Q: What surface does this 67-residue minibinder cover on its target, a Peronospora protein containing a type IV restriction endonuclease Mrr domain?

The target sequence, possibly one domain of the protein: MQSLNCELQATQQSRDGGIDHQGSWTLPDLEVEVVTQCKNESKPVGVHYVREFYGVLGFFPPNTVGLFASASGYSLYAQRFFLRTTHPAILCTVDVVSGRLTSFLLNDCVQALLPKLSVGSLFVNQEHALVLTYGDKILG

The starting binder: LSEDEKIALRLLRELIDDGYVRLEDIPVVAFRKEGKRYIVEVFFKSGEVIVFIFDKNENLIEAFKKN

The two are predicted to dock like this:
């Protein structure tokens, strides 16, 4: 249900962008199912939220990628817990004003599932931006 | 994205598509404008830095090793 209907519901509500989505991610050489959770708060996401998200991922196939997006980053304990998780997952931080990625963490499982996925740095007039890449393609 | 970010990404894609660089070899790229030119500095994992200079029409006009 979510892969199509949650994506559609989020589109309708957001006209929009709802907070919790499930959908597919079309990469140059494959499609990947993605479950997304968003946290738009002023302080870093604590470990409890990341642990809860990881628990939810256990109900999905091992080739489904979890994506957690935060407006304000993650505590050190949340990051340490995340790096030890055993389901493919990504933590990112998005500046809600510019839409720019400001942090991007991949655990070992997602790196093994999508070995071509990577993160690069682009400086534009000395301002740092993260660029998500897949093989020789720039995503986004 | 700002106009400068869009230009920078477009120029980087051109360098990759034309075979001047491979994305896996370049963890850092820096872009700036100087006068009527765009300067793209590519920092390779090897430590090598190559400077690519584009005119205002986004045509590559010069490339040289910085170090």

A: It covers an exposed strand edge and the hydrophobic patch beside it. The binder's first strand pairs with the backbone of target Ser121, Phe123 and Asn125, while its first helix lies across target Leu122, Val124, Val131 and Ile138. All structures and binding effects here are computed, and none is measured.

Q: What comes of the first trial, L23G/E48K?

A: The pair is predicted to improve binding and becomes the current lead. In a binder loop, Leu23 rests against target Thr133, Asp136 and Lys137; glycine trades that packing for a backbone hydrogen bond to Asp136. Binder Glu5 also gains packing against target Arg100, and binder Ile16 against Asp136. Position 48, in the third strand, makes no lasting contact either way. A more flexible loop may help, but neither swap is tested alone.

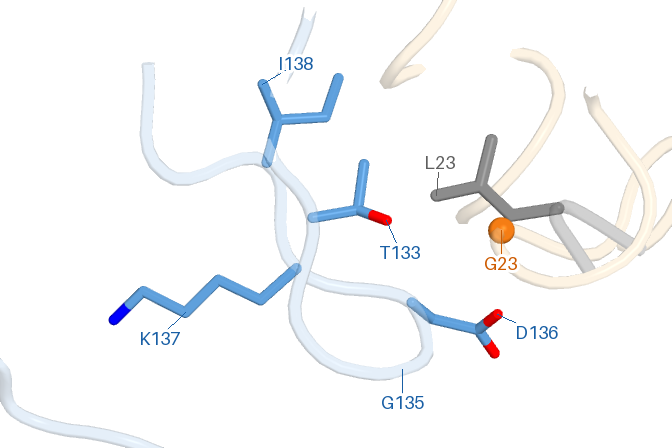
L23G near target Thr133, Gly135, Asp136, Lys137 and Ile138, with the old side chain gray, the new one orange and the target's residues blue. Dashes in these pictures mark polar contacts in a single prediction; a bond that most other predictions lack is treated as absent in the text.

Q: How does A8I fare, in the first helix?

A: It is strongly disfavored by the calculation. Ala8 sits against target Leu122, and with isoleucine no reliable bound arrangement emerges. There is probably too little room for a branched side chain.

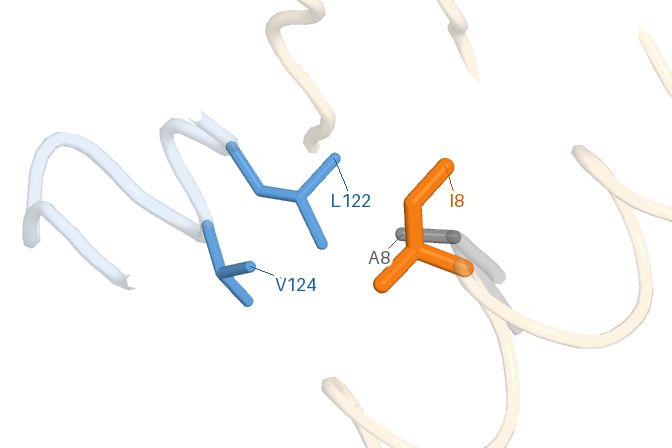
A8I beside target Leu122 and Val124.

Q: And R13L/F31L?

A: The modelled interface deteriorates sharply. In the current lead, helix residue Arg13 grazes target Ile138, while strand residue Phe31 lies against target Val124 and bonds to the backbone of Phe123 and Asn125. The variant cannot be placed with confidence, so each swap's share is unclear.

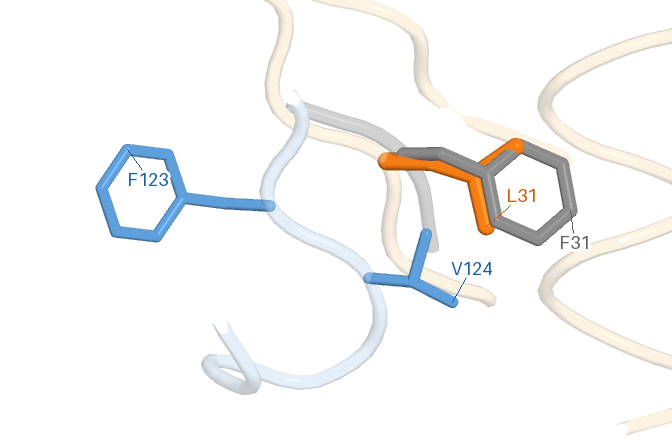
F31L with target Phe123 and Val124.

Q: What about D4Y/V28H?

A: This trial is predicted to impair binding severely, leaving no trustworthy complex. It replaces the helix's Asp4, which hydrogen-bonds to target Asn125, and the strand's Val28, which leans on target Phe123. Both replacements are bulky rings, and either might fit poorly.

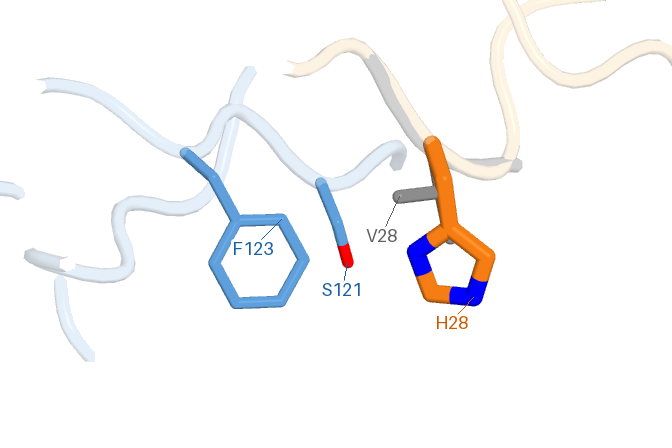
V28H next to target Ser121 and Phe123.

Q: What does R13I/A30D do?

A: The calculation disfavors it. Ile13 makes fuller contact with target Ile138 than arginine does, while strand position 30 only brushes target Phe123 before and after. Aspartate generally suits strands poorly, which may contribute, but the contacts do not explain the loss.

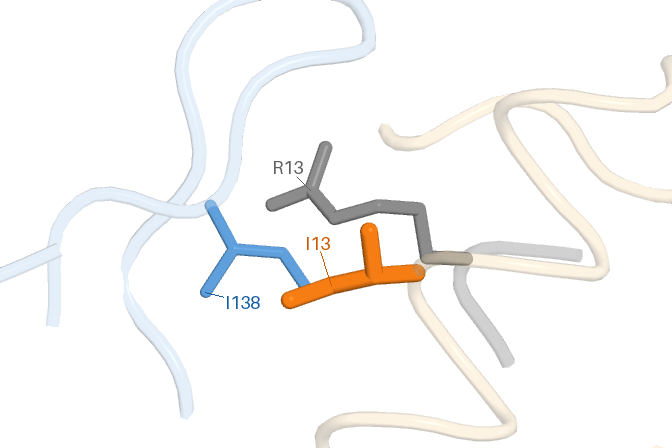
R13I alongside target Ile138.

Q: How about I16L/P27Q?

A: The modelled interface improves, and both swaps join the current lead. Leu16 keeps the helix against target Asp136 and Ile138, and Gln27 keeps the strand's backbone bond to target Ser121. The changes lie around them. Binder Gly23 now bonds to the backbone of target Gly135 instead of to Asp136, binder Val28 reaches Ser121, and binder Lys45 hydrogen-bonds to target Ser118, although Ala8 eases away from target Leu122. Reshaping one side chain and removing proline's rigid ring may together let the binder settle differently.

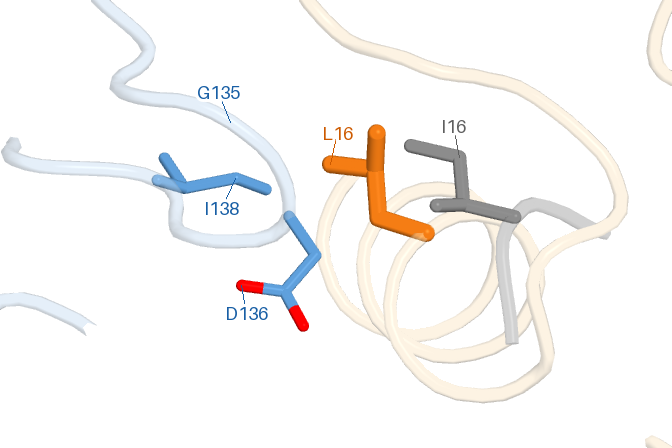
I16L near target Gly135, Asp136 and Ile138.

Q: What happens with D4N/A8S, both in the helix?

A: They are predicted to impair binding. Asn4 loses aspartate's hydrogen bond to target Asn125, and binder Glu5 loses its packing against target Arg100. Ser8, like alanine, only skims target Leu122 and Val124. The cost could come from the missing bond or from putting a hydroxyl beside hydrophobic residues.

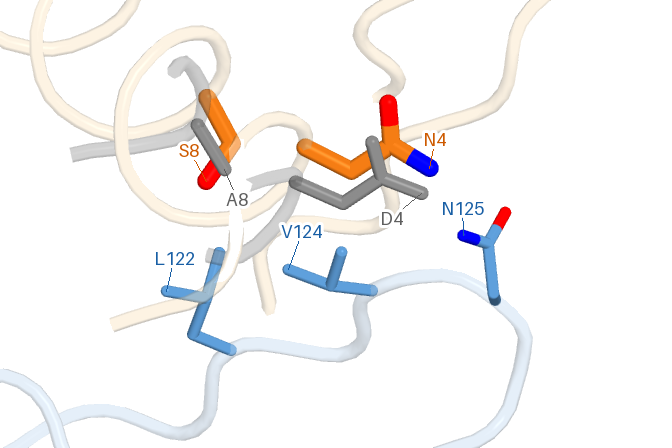
D4N/A8S with target Leu122, Val124 and Asn125.

Q: And V28L alone?

A: That swap is disfavored by the calculation. Leucine touches target Ser121 and Phe123 just as valine does, but farther along the strand binder Phe31 loses its backbone bond to target Asn125. A longer side chain may sit less comfortably on the paired strands.

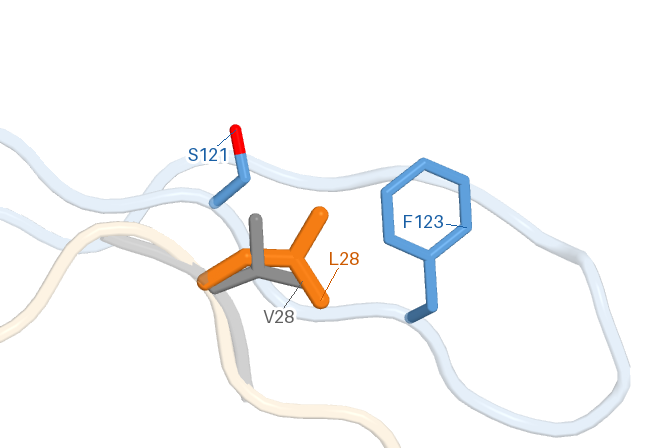
V28L beside target Ser121 and Phe123.

Q: What is the effect of R13N?

A: Predicted binding is about the same, so the current lead stays. Arginine's glancing contact with target Ile138 becomes an equally light one with Asp136 and Ile138, and binder Asp17 comes near the like-charged Asp136. Arginine appears to contribute little here.

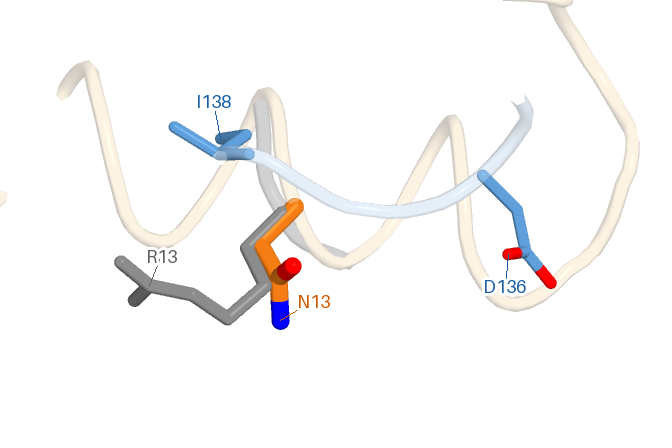
R13N near target Asp136 and Ile138.

Q: How does the strand respond to Q27A/V29Y?

A: The modelled interface deteriorates. The backbone bonds to target Ser121 and Phe123 survive, and Tyr29 meets target Leu122 as valine does, so the contacts offer no clear cause. Tyrosine may be oversized there, though the alanine could also matter.

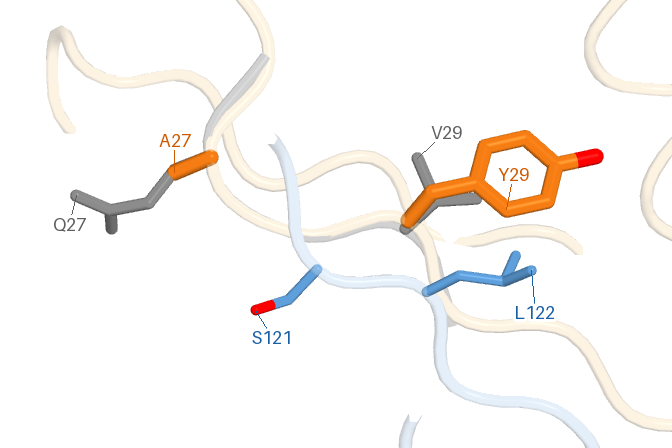
Q27A/V29Y with target Ser121 and Leu122.

Q: What about L12K/R32E?

A: The calculation heavily disfavors the pair and finds no dependable placement. In the current lead, the helix's Leu12 nestles against target Ile138, whereas the strand's Arg32 hardly reaches target Asn125. Putting a charge into a hydrophobic contact is the likelier problem, but this trial does not isolate it.

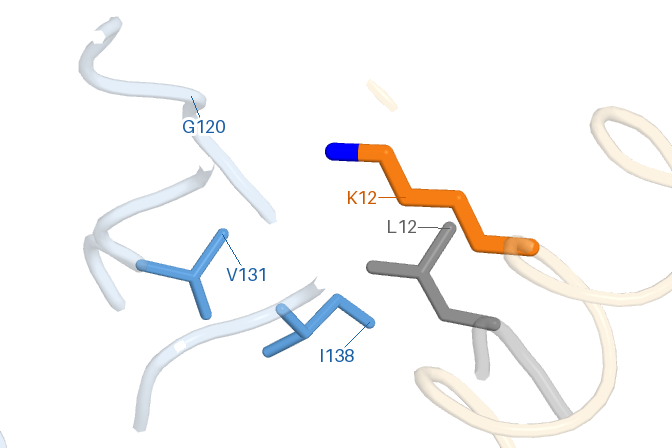
L12K near target Gly120, Val131 and Ile138.

Q: And A8F/A30Q?

A: A large loss of binding is predicted, with no convincing bound structure. Both alanines make only faint contact, Ala8 with target Leu122 and Val124, and Ala30 with target Phe123. Faint contact need not mean there is space for something larger.

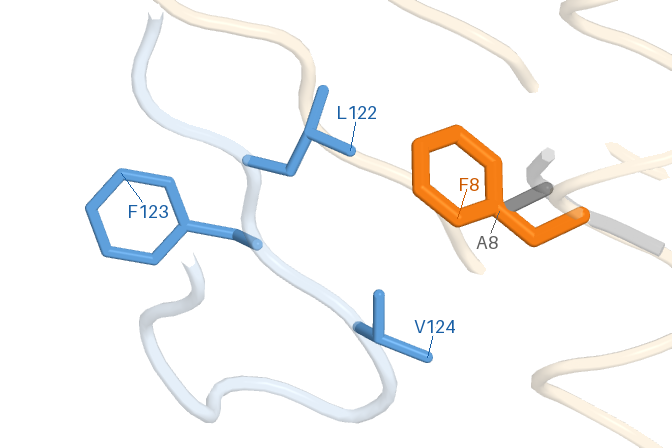
A8F beside target Leu122, Phe123 and Val124.

Q: What does A8F do by itself?

A: It too is predicted to impair binding severely. The complex again becomes uncertain, so phenylalanine suffices without the swap at position 30. Together with A8I, this suggests that the helix passes too close to target Leu122 and Val124 to carry bulk here.

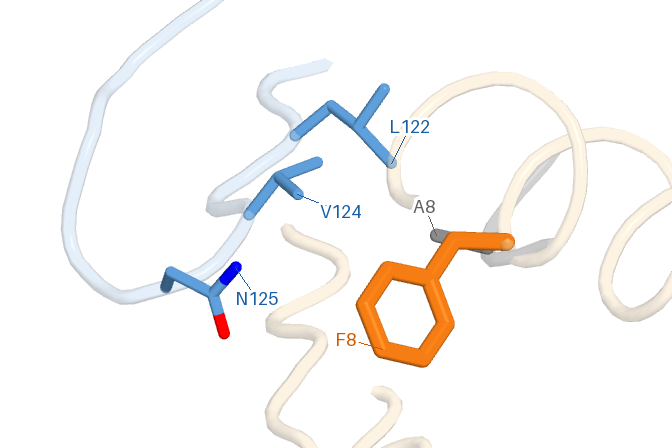
A8F with target Leu122, Val124 and Asn125.

Q: How does G23Q/Q27N turn out?

A: It is disfavored by the calculation. Gln23 gains packing against target Thr133 and Asp136, and its backbone bonds to Asp136 in place of Gly135; binder Leu9 also gains contact with target Val131. However, Asn27 loses the backbone bond to target Ser121, and the binder's Lys45 bond to Ser118 and Glu5 packing against Arg100 disappear. Loosening this end of the strand may outweigh the gains.

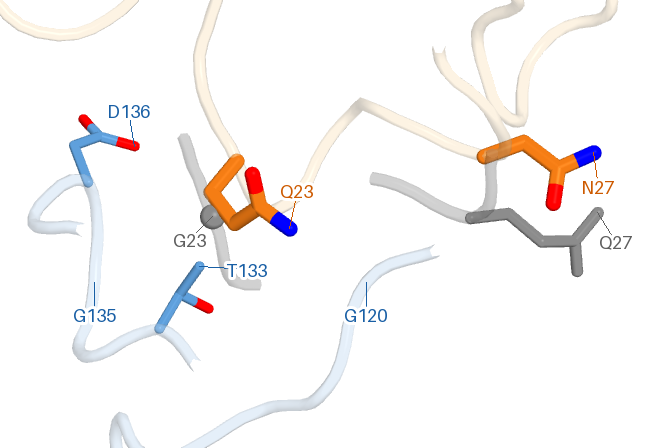
G23Q/Q27N near target Gly120, Thr133, Gly135 and Asp136.

Q: What follows from V29Q?

A: The modelled interface deteriorates greatly, and the binder has no reliable position. Val29 sits mid-strand, bonding to the backbone of target Ser121 and Phe123 with its side chain against Leu122. Glutamine could in principle make the same backbone bonds, so the loss points to valine's compact, hydrophobic, strand-favoring side chain.

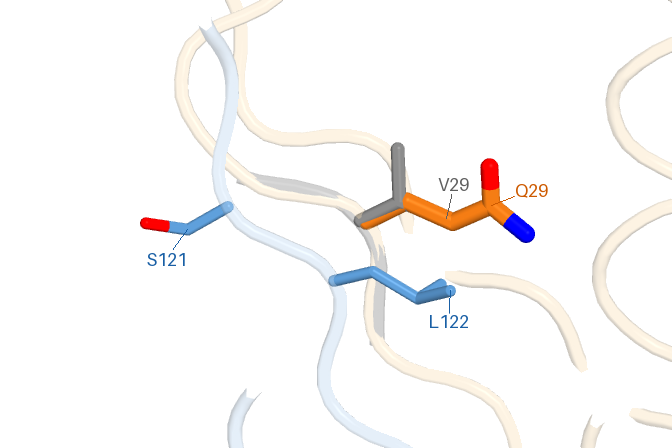
V29Q next to target Ser121 and Leu122.

Q: And G23T/F31I?

A: The calculation shows little difference, and the swaps are not kept. Thr23 lies against target Gly135 and Asp136 and hydrogen-bonds to both. Ile31 retains the backbone bonds but shifts its packing from target Val124 to Leu122, while binder Ala8 picks up Val124. Meanwhile binder Gln27 and Lys45 lose their bonds to target Ser121 and Ser118, so gains and losses may cancel.

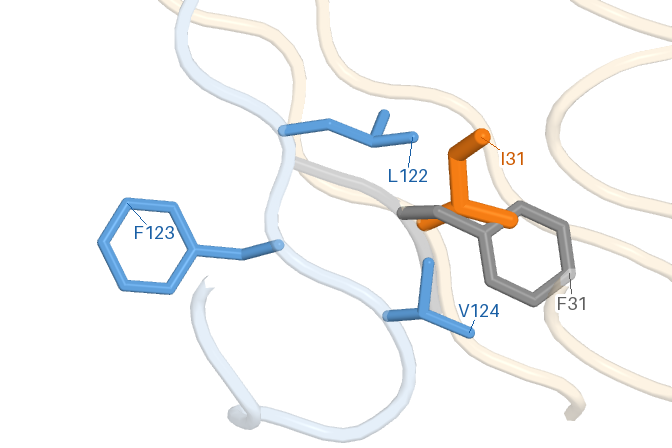
F31I with target Leu122, Phe123 and Val124.

Q: What about E5M, near the start of the helix?

A: It is favored by the calculation and enters the current lead. Glu5 forms a salt bridge with target Arg100 and touches Val124; methionine gives up the bridge and spreads over target Leu122, Val124, Glu127 and Ala129. Binder Ser2 gains a hydrogen bond to Glu127, Ala8 returns to Leu122, and Asp17 forms a salt bridge with target Lys137. Binder Val28 loses its packing against target Ser121, and Phe31 its bond to target Asn125. A flexible nonpolar chain seems to suit this patch better than a charge does.

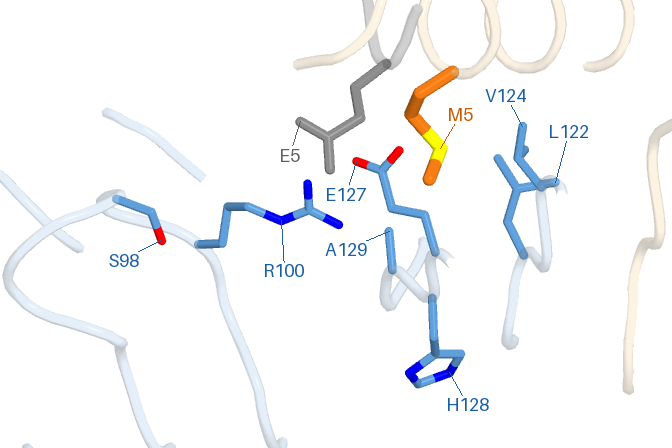
E5M among target Arg100, Leu122, Val124, Glu127 and Ala129.

Q: How does V28S compare?

A: Predicted binding is essentially unchanged, and valine stays. Serine keeps the contact with target Phe123 and adds one with Ser121. Given the leucine result, small size may matter more than hydrophobicity at this strand position.

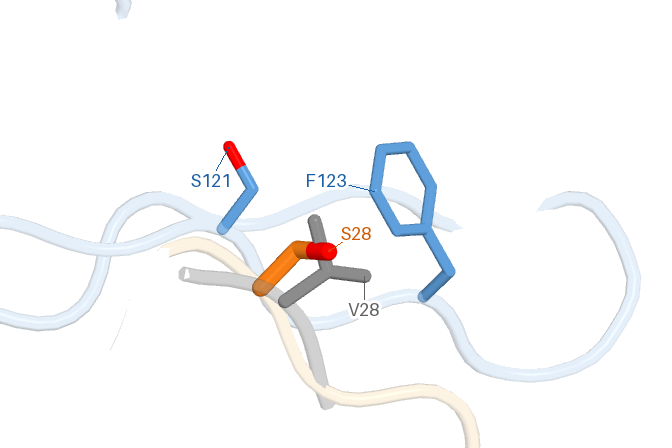
V28S beside target Ser121 and Phe123.

Q: What happens with A8K/L9N?

A: The pair is strongly disfavored by the calculation, which yields no credible complex. Both original helix residues rest on target Leu122. A long charged chain and a polar amide probably match that hydrophobic surface poorly, though their effects are not separated.

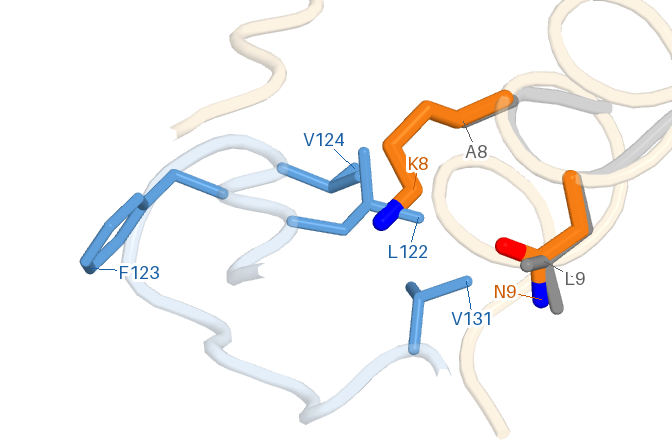
A8K/L9N laid onto the earlier design's pose, with target Leu122, Phe123, Val124 and Val131.

Q: Which design is best overall?

A: The one carrying E5M/I16L/L23G/P27Q/E48K. It is predicted to bind far better than the starting design, and its interface is modelled with confidence.

Its sequence: LSEDMKIALRLLRELLDDGYVRGEDIQVVAFRKEGKRYIVEVFFKSGKVIVFIFDKNENLIEAFKKN

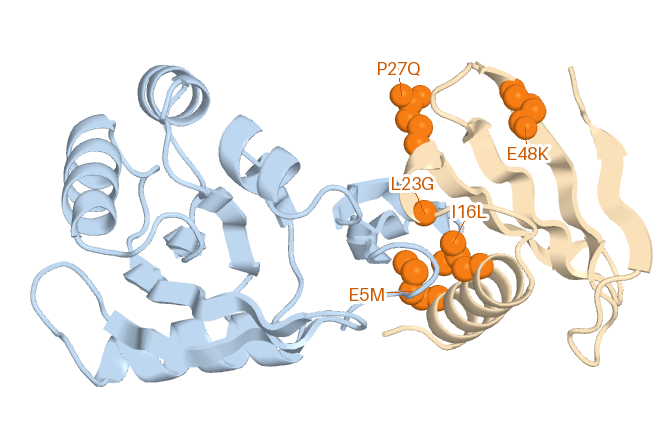
The whole final complex, with the target pale blue, the binder pale orange and the side chains that differ from the start as orange spheres.

Q: So what does this target want from a binder?

A: The predictions favor a strand whose positions 27, 29 and 31 pair with the backbone of target Ser121 and Phe123. They prefer compact, hydrophobic valine at 29 and a small residue at 28. Phenylalanine at 31 covers target Val124, though isoleucine is tolerated alongside G23T.

On the helix, they favor a nonpolar face: methionine at 5, alanine at 8 and leucine at 9 around target Leu122, with leucines at 12 and 16 against target Ile138. Glycine at 23 lets the loop meet the backbone of target Gly135. Leu16, Gly23 and Gln27 each arrive in paired swaps, so their individual value is uncertain. Binder Ser2, Asp4 and Asp17 add polar contacts with target Glu127, Asn125 and Lys137, while position 13 need not be arginine.

The predictions argue against bulk at 8, a larger residue at 28 and glutamine at 29. Less directly, they also argue against charged or polar side chains at 9 and 12, where the helix meets the target's hydrophobic patch.